Scientist: The target is the RNA polymerase sigma-70 region 4 domain-containing protein from Nitrospirota, with this sequence: MAEKWYDDLPDDAFLTETDKAYEKAVSTIRDGLNKGLDFDSACAAIEAKNEEMRRHIIDDMLKVLIAEEHFTKNVTLAELAEKLKVSADRLESAKAEMLEDVKNSSIKAFYKSLKPGNA
The binder is a nanobody, numbered straight along its chain rather than by an antibody scheme, and its starting sequence is the first template: QVQLVESGGGLVQAGGSLRLSCAASGRNFIIDFTGWFRQAPGKEREFVAVVSMYLDITDYAHSVKGRFTISRDNAKNTVYLQMNSLKPEDTAVYYCAVLVRLLGGRYRLYWGQGTQVTVSS

Modelled complex:
């Protein structure tokens, strides 16, 4: 753990070139889904720097869809799995990982950002 | 591509109430937490309250517990801060902040432009 991560949290909304490439790829997946492609087909159209980045984008896109459809719109994971043509086990795993990230990583990151200026 | 719209600030007499709102817009992002911070003249920005967007997790600064309530409306992608029993010491610019999970496991805080709350004695 380092104080340095406080300094790495920008006040500014500017994104790195890597962040912009990720956002573009996610938008490409979204456009394919809006056209009626299944999830894997929509993902086939993305451009990524390498396979590691491609895999991360695809994994995180499932988490975005779970947040938007399941948590915001109350679509069940079974319904979402049918819509995307992915296995229910894949969505359950993505949801579990998303929530664990919130519990362990995001909570820790958030409390570290509170250290300066706590009253 | 997260954009925040804050509202609800203003001038109020001590003992009064205000309700702040923070609406997040944009697509293709996961907001893990939405919170409120405040900054009074000559002081550092300080934490006020936070709520998780997906879990039953809230937290408050000690100075506002029992007087302020944070809540969310997921369908509107909006978080509220109900501020009751306001004191002159609560006078500050109030900022909405969202902790966004970026691809690759990184995090970024996005800040609103702030809304002034002034509590007269």
């Amino acid at each position: 753990m380092a104080e340095k991560w406080y300094d790495d949290l920008p006040d500014d909304a500017f994104l790195t070139e890597t962040d912009k490439a990720y956002e573009k790829a996610v938008s490409t997946i979204r456009d394919g889904l809006n056209k009626g492609l299944d999830f894997d087909s929509a993902c086939a159209a993305i451009e990524a720097k390498n396979e590691e980045m491609r895999r991360h984008i695809i994994d995180d896109m499932l988490k975005v869809l779970i947040a938007e459809e399941h948590f915001t719109k109350n679509v069940t994971l079974a319904e979402l799995a049918e819509k995307l043509k992915v296995s229910a086990d894949r969505l359950e795993s993505a949801k579990a990982e998303m929530l664990e990230d919130v519990k362990n990583s995001s909570i820790k990151a958030f409390y570290k950002s509170l250290k300066p200026g706590n009253a | 591509q997260v954009q925040l719209v804050e509202s609800g600030g203003g001038l109020v007499q001590a003992g009064g109430s205000l309700r702040l709102s923070c609406a997040a817009s944009g697509r293709n992002f996961i907001i893990d937490f939405t919170g409120w911070f405040r900054q009074a003249p000559g002081k550092e920005r300080e934490f006020v309250a936070v709520v998780s967007m997906y879990l039953d997790i809230t937290d408050y600064a000690h100075s506002v517990k029992g007087r302020f309530t944070i809540s969310r409306d997921n369908a509107k992608n909006t978080v509220y801060l109900q501020m009751n029993s306001l004191k002159p010491e609560d006078t500050a610019v109030y900022y909405c902040a969202v902790l966004v999970r970026l691809l690759g496991g990184r995090y970024r805080l996005y800040w609103g432009q702030g809304t002034q709350v002034t509590v007269s004695s």
Both the complexes and the binding outcomes discussed here are computed from models, not measured. What does L109R do, near the end of CDR3?

Colleague: Predicted binding is unchanged, so the template stays as it is. Leu109 of the binder sits against the target's Leu9, and Arg109 keeps that contact. Perhaps the long carbon chain of arginine replaces enough of leucine's greasy surface.

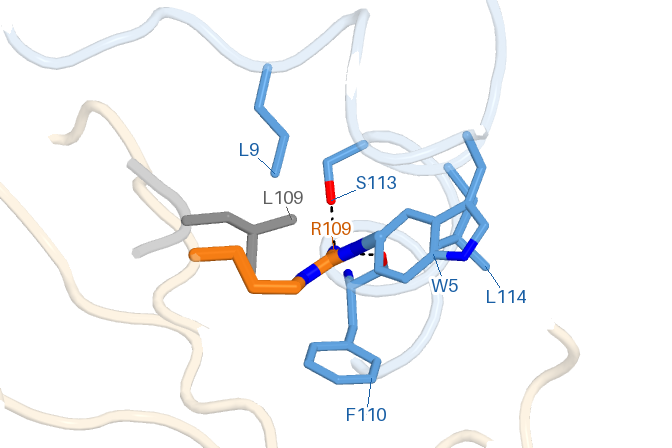
L109R, with the old side chain in gray, the new one in orange and the target's Trp5, Leu9, Phe110, Ser113 and Leu114 in blue. Here and below, any dashes link polar atoms that lie close in one sampled model; the text follows the consensus of the predictions, so the two can differ.

Scientist: And Y54W, in CDR2?

Colleague: Predicted binding is reduced, and the template keeps Tyr54. Both aromatic rings lie against the target's Ala67, Phe71 and Met98, so the local contacts survive. Elsewhere, binder residue Asp32 loses its contact with the target's Val102, and Leu55 loses Leu99. A likely reason is size: tryptophan is bulkier, and its neighbors may pay for the room it takes.

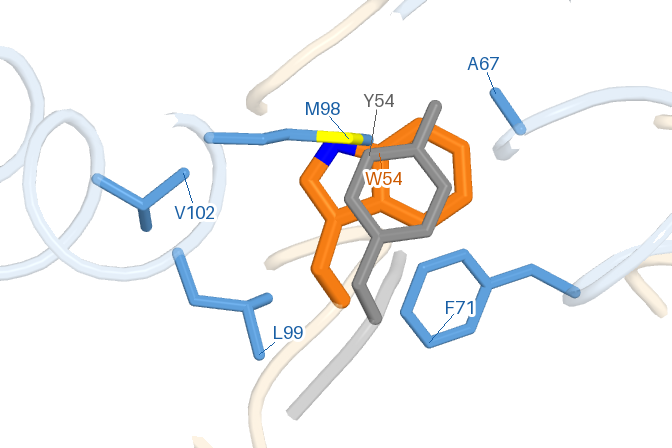
Y54W beside the target's Ala67, Phe71, Met98, Leu99 and Val102.

Scientist: What about Y54G+R108L, which pairs that CDR2 position with one in CDR3?

Colleague: This design is less likely to bind, by the model, and neither replacement is kept. Gly54 has no side chain and only grazes the target's Leu99, so the tyrosine's contacts vanish. Leu108 gives up a salt bridge with the target's Asp19 and rests on Pro10 and Ala13 instead. Lost aromatic surface and lost charge pairing could each contribute, but the pair can't be split.

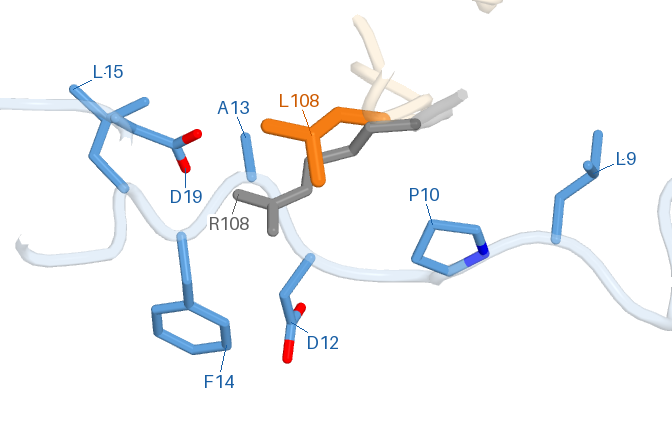
R108L beside the target's Leu9, Pro10, Asp12, Ala13, Phe14, Leu15 and Asp19.

Scientist: Next is D32L+F33N, two neighbors in CDR1.

Colleague: The modelled interface improves, and both replacements enter the template. Asp32 touches only the target's Val102, whereas Leu32 covers Asp101, Val102 and Ser105. Phe33 rests on Val102 and Ser106; Asn33 makes only light contact with Ser105 and Ser106. The pose also moves, and the binder's Arg101 now forms a salt bridge with the target's Asp60. Removing a negative charge from beside the target's Asp101 probably helps, though the two replacements aren't tested apart.

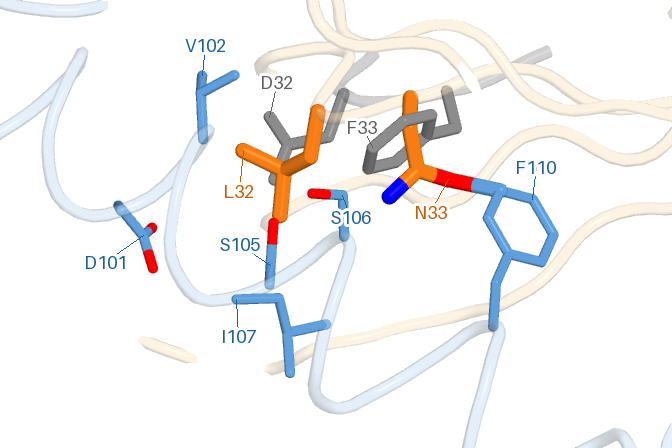
D32L and F33N beside the target's Asp101, Val102, Ser105, Ser106, Ile107 and Phe110.

Scientist: With Leu32 and Asn33 in place, what does D59P do at the end of CDR2?

Colleague: It is predicted to be damaging, so Asp59 remains. Neither Asp59 nor Pro59 holds a steady contact with the target here. The pose shifts, and the binder's Asn33 picks up a hydrogen bond to the target's Ser106, which doesn't rescue the design. The contacts don't explain the loss.

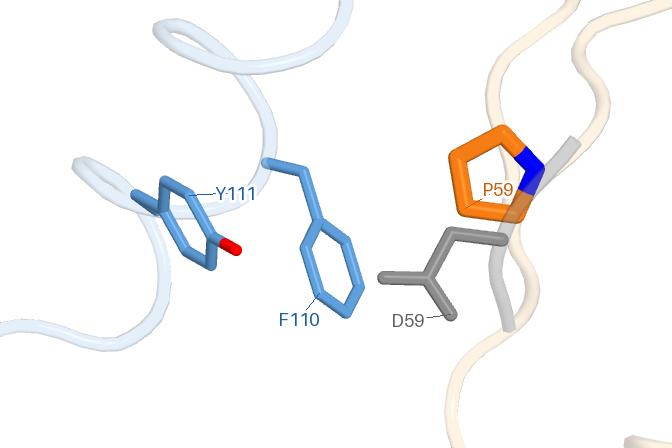
D59P, with the target's Phe110 and Tyr111 nearby.

Scientist: Does L109R behave differently in this new template?

Colleague: No, predicted binding is again unchanged, and Leu109 stays. The leucine now rests on the target's Phe110, while Arg109 only skims Ala109. Losing that greasy contact costs nothing visible in the ranking, which suggests that position 109 carries little of the predicted binding.

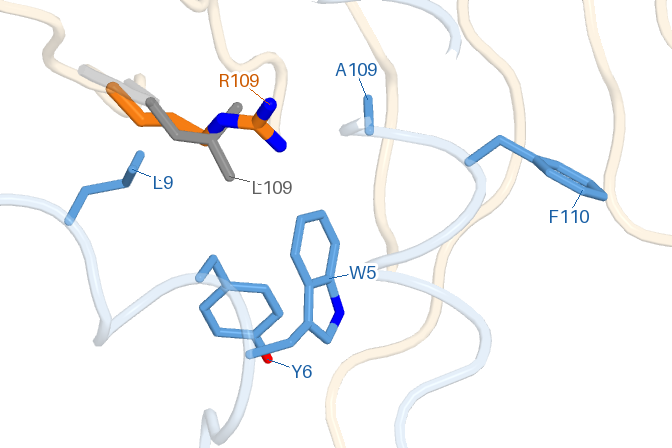
L109R in the new template, beside the target's Trp5, Tyr6, Leu9, Ala109 and Phe110.

Scientist: Then R106Y, also in CDR3?

Colleague: The model rates it as tolerated, level with the template, which keeps Arg106. The arginine makes a salt bridge with the target's Asp19. Tyr106 can't, being uncharged, and it comes only marginally close to Phe14. That charge pair may therefore add little to the predicted binding.

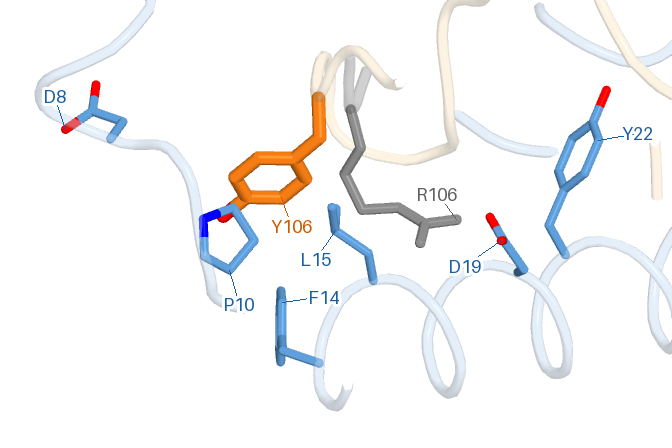
R106Y beside the target's Asp8, Pro10, Phe14, Leu15, Asp19 and Tyr22.

Scientist: What happens with L32R, at one of the CDR1 positions already replaced?

Colleague: Predicted binding is greatly reduced, and Leu32 stays. On paper Arg32 looks well connected: it hydrogen-bonds to the target's Ser105 and to the backbone of Asp101, and still lies against Asp101 and Val102. But the pose shifts, and the binder's Tyr107 loses its packing against Asp101. The likely reason is polarity: a charged group is a poor substitute for leucine's greasy surface beside Val102, even with hydrogen bonds gained.

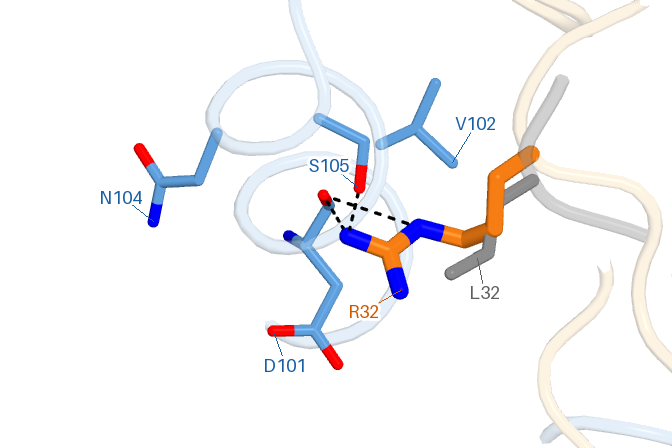
L32R beside the target's Asp101, Val102, Asn104 and Ser105.

Scientist: And L55W+D59M, both in CDR2?

Colleague: The modelled interface deteriorates badly, and neither replacement is carried forward. Trp55 keeps leucine's contacts with the target's Leu99, Val102 and Lys103, and adds a hydrogen bond to the backbone of Leu99. Met59, like Asp59, has no steady contact. Tryptophan's extra bulk may be hard to fit, but the blame can't be divided between the two.

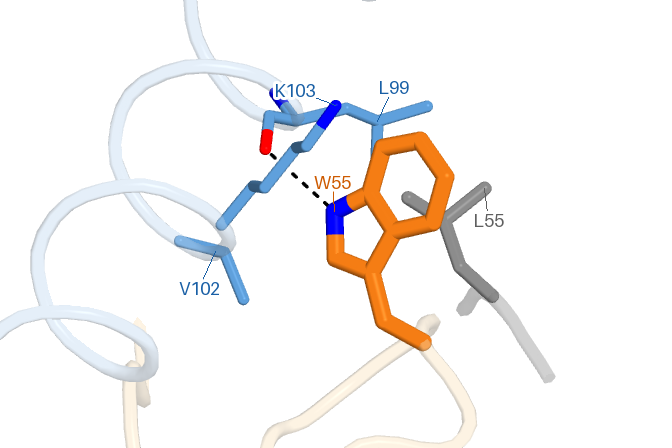
L55W beside the target's Leu99, Val102 and Lys103.

Scientist: Position 55 again, made smaller this time: L55A?

Colleague: This one is predicted to be neutral, so the template keeps Leu55. Ala55 retains only a glancing contact with the target's Val102, giving up Leu99 and Lys103. Meanwhile the binder's Glu44 gains a salt bridge with the target's Lys115. The leucine's extra surface seems dispensable in the model, perhaps because that new charge pair compensates.

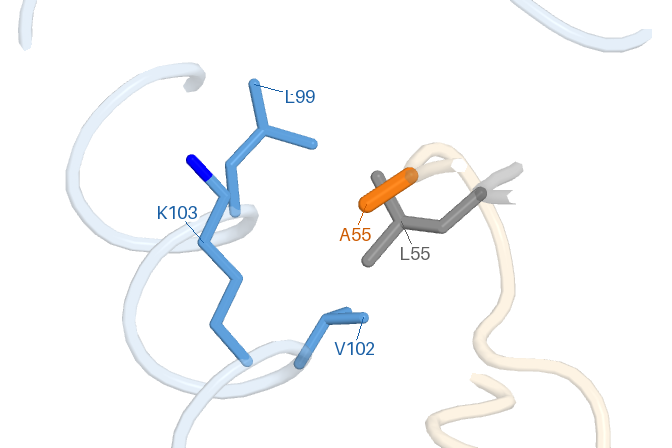
L55A beside the target's Leu99, Val102 and Lys103.

Scientist: What about L32I+R101K, which keeps a greasy residue in CDR1 and a positive charge in CDR3?

Colleague: Even so, the design is less likely to bind, by the model, and the template holds on to Leu32 and Arg101. Ile32 still covers the target's Val102 and Ser105 but leaves Asp101. Lys101 keeps a salt bridge with Asp101 and loses the one arginine also makes with Asp60. Losing one of two charge pairs is a plausible cause, although the isoleucine may share it.

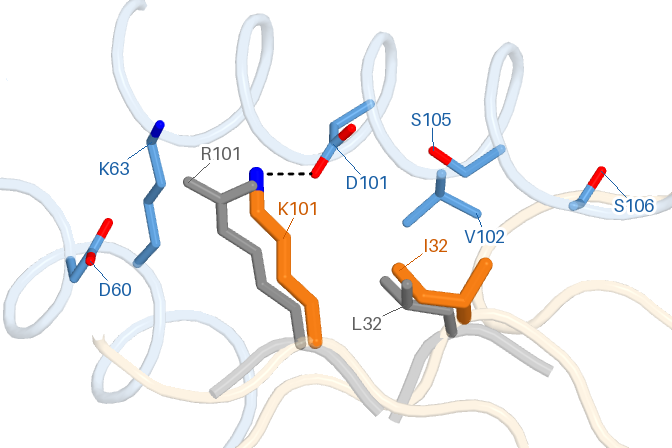
L32I and R101K beside the target's Asp60, Lys63, Asp101, Val102, Ser105 and Ser106.

Scientist: Now L99G+L103N, toward the two ends of the CDR3 loop.

Colleague: Together they are predicted to be severely damaging, and both leucines stay. Leu99 rests on the target's Ser105, while Gly99 has no steady contact. Leu103 reaches Tyr22, Val26 and Asp60; Asn103 keeps only Tyr22. The pose shifts too, and the binder's Tyr107 lets go of Asp101. Two greasy side chains disappear at once, a reasonable explanation for the pair but not for either alone.

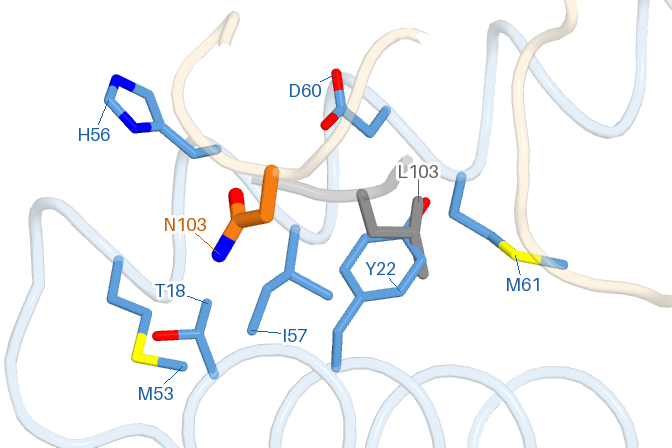
L103N beside the target's Thr18, Tyr22, Met53, His56, Ile57, Asp60 and Met61.

Scientist: How does R106L compare with the earlier tyrosine at that position?

Colleague: The same way: predicted binding doesn't change, and Arg106 remains. Leu106 trades the salt bridge with the target's Asp19 for greasy contact with Leu15. With two uncharged residues now tolerated here, the charge itself appears nonessential in the model.

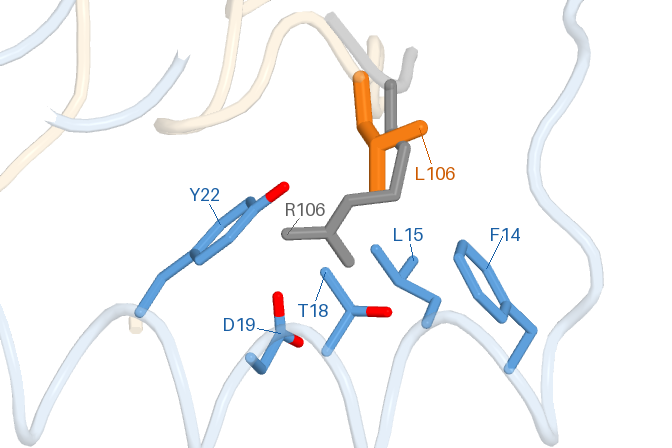
R106L beside the target's Phe14, Leu15, Thr18, Asp19 and Tyr22.

Scientist: And M53Q, in CDR2?

Colleague: Predicted binding is improved, and Gln53 joins Leu32 and Asn33 in the template. Both Met53 and Gln53 only brush the target's Val102. The new contacts lie elsewhere: the binder's Arg45 meets the target's Tyr111, and Tyr107 meets Trp5. A polar side chain may simply suit a spot with so little greasy contact, but the contacts don't settle it.

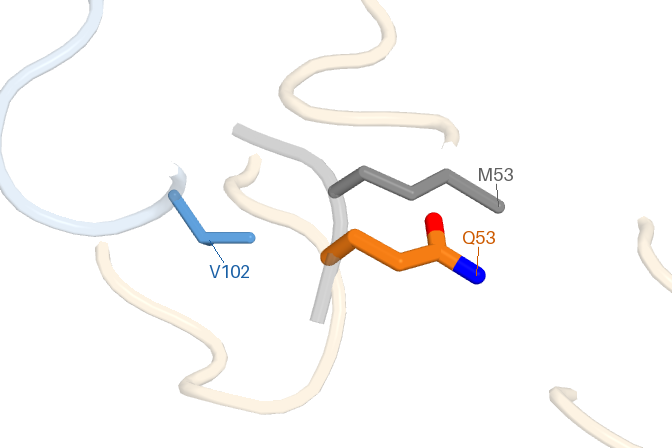
M53Q beside the target's Val102.

Scientist: What does F29L do, in CDR1?

Colleague: It makes the design much less likely to bind, by the model, so Phe29 stays. Both side chains come only slightly near the target's Val64. The binder's Leu109 loses the target's Tyr111, but L109R is tolerated twice, so that is a weak explanation. The contacts don't account for a drop this large; perhaps the aromatic ring matters within the binder itself.

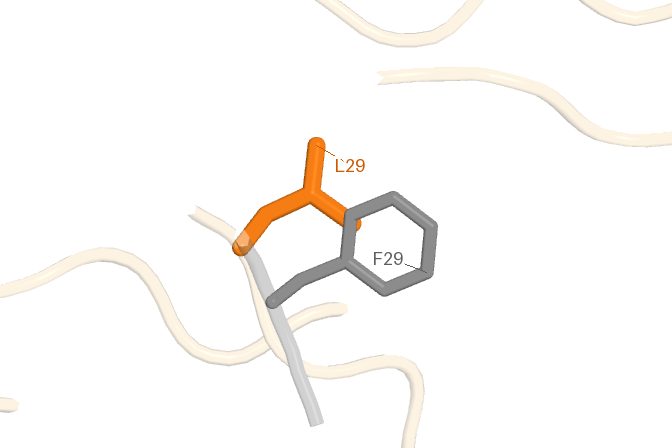
F29L, with no target residue close enough to be drawn.

Scientist: Back to CDR3, with L103P alone?

Colleague: The modelled interface improves, and Pro103 is carried forward. Leu103 touches the target's Val26, Asp60 and Met61, and the smaller proline keeps only Val26. The binder's Arg101 now lies against Asp60 in addition to its charge pairing there. Less bulk at 103 may leave that arginine more room, though several other contacts are lost and the gain isn't fully explained.

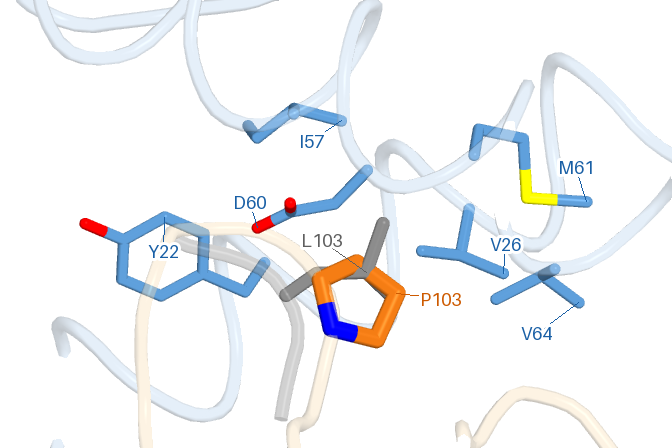
L103P beside the target's Tyr22, Val26, Ile57, Asp60, Met61 and Val64.

Scientist: Then N28Q+Q53M, where the second replacement restores the starting residue?

Colleague: Predicted binding falls sharply, and the template keeps Asn28 and Gln53. Asn28 lies against the target's Val26 and hydrogen-bonds to Arg30. With the pair in place, the model no longer places either residue reliably, so there are no new contacts to interpret. Glutamine is polar like asparagine but longer, and may not fit the same spot. Met53 could contribute too, since M53Q is an improvement in the earlier template.

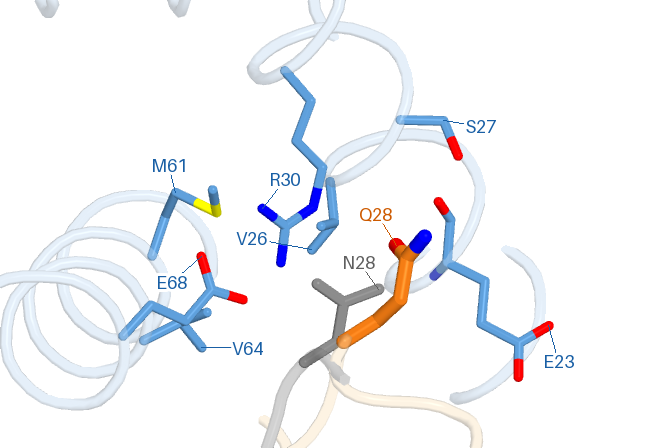
N28Q beside the target's Glu23, Val26, Ser27, Arg30, Met61, Val64 and Glu68.

Scientist: And L55K+D59L, in CDR2?

Colleague: Also predicted to be strongly damaging, so Leu55 and Asp59 stay. Lys55 touches the target's Leu99 and Lys103 but loses Val102. In this template Asp59 forms a salt bridge with the target's Lys108, and Leu59 gives that up for a faint contact with Ile107. The pose shifts as well. Charge offers one reading: a positive side chain arrives near Lys103 just as a negative partner for Lys108 disappears. The two effects can't be separated.

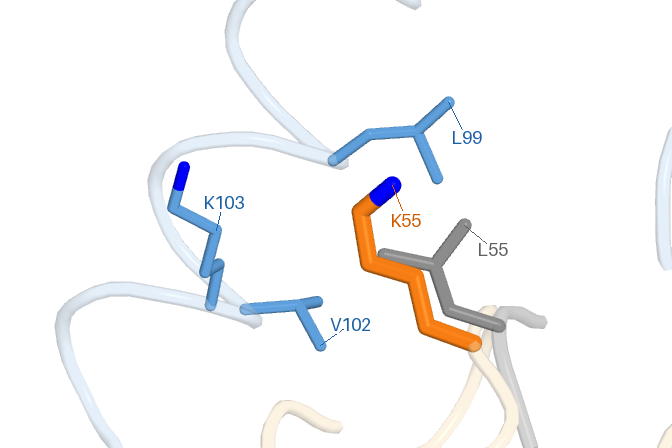
L55K beside the target's Leu99, Val102 and Lys103.

Scientist: Which design comes out on top overall?

Colleague: The current template, which carries D32L+F33N, M53Q and L103P. The model ranks it far above the starting design, and its predicted interface is confident. Its sequence is: QVQLVESGGGLVQAGGSLRLSCAASGRNFIILNTGWFRQAPGKEREFVAVVSQYLDITDYAHSVKGRFTISRDNAKNTVYLQMNSLKPEDTAVYYCAVLVRLPGGRYRLYWGQGTQVTVSS

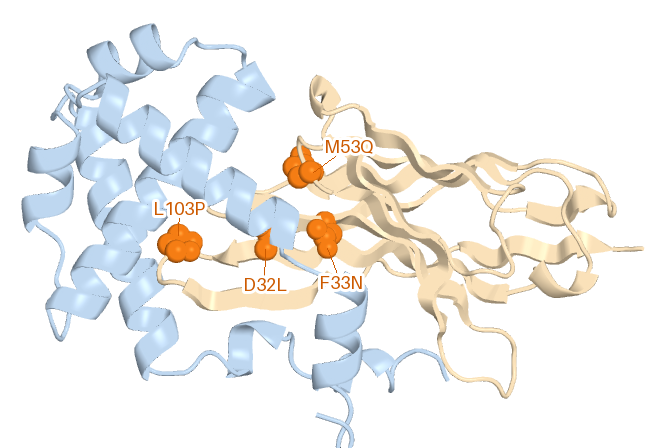
The whole final complex, with the target in pale blue, the binder in pale orange and the side chains that differ from the start as orange spheres.

Scientist: So what does this target want from a binder?

Colleague: The predictions favor a greasy CDR1 residue at 32, set against the target's Val102 and Ser105 and close to Asp101. Leucine does this best so far; arginine alone is badly damaging, and isoleucine appears only in a weaker pair. Next to it, Asn33 arrives together with Leu32, so its own value is unknown. Asn28, against the target's Val26 and Arg30, and Phe29 both look worth keeping, though the evidence on 28 comes from a pair.

In CDR2, they favor tyrosine at 54, over the target's Phe71 and Met98: tryptophan is worse alone, and glycine is worse in a pair. Position 55 accepts leucine or alanine, while tryptophan and lysine appear only in failing pairs. Aspartate at 59 is the safest choice, since proline alone hurts, and in the final model it pairs with the target's Lys108. Glutamine beats methionine at 53.

In CDR3, arginine at 101 can pair with both Asp60 and Asp101 of the target; lysine, tried only alongside Ile32, keeps just one. Proline is preferred to leucine at 103. Leu99 lies against the target's Ile107 and Phe110 in the final model, and glycine there is part of a badly failing pair. Positions 106 and 109 tolerate every replacement tried, so they leave room for change.

What to avoid, by these predictions, is charge at 32, a bulkier ring at 54, and the loss of aspartate at 59. It also pays not to count contacts alone: Arg32 gains hydrogen bonds and still ranks far worse.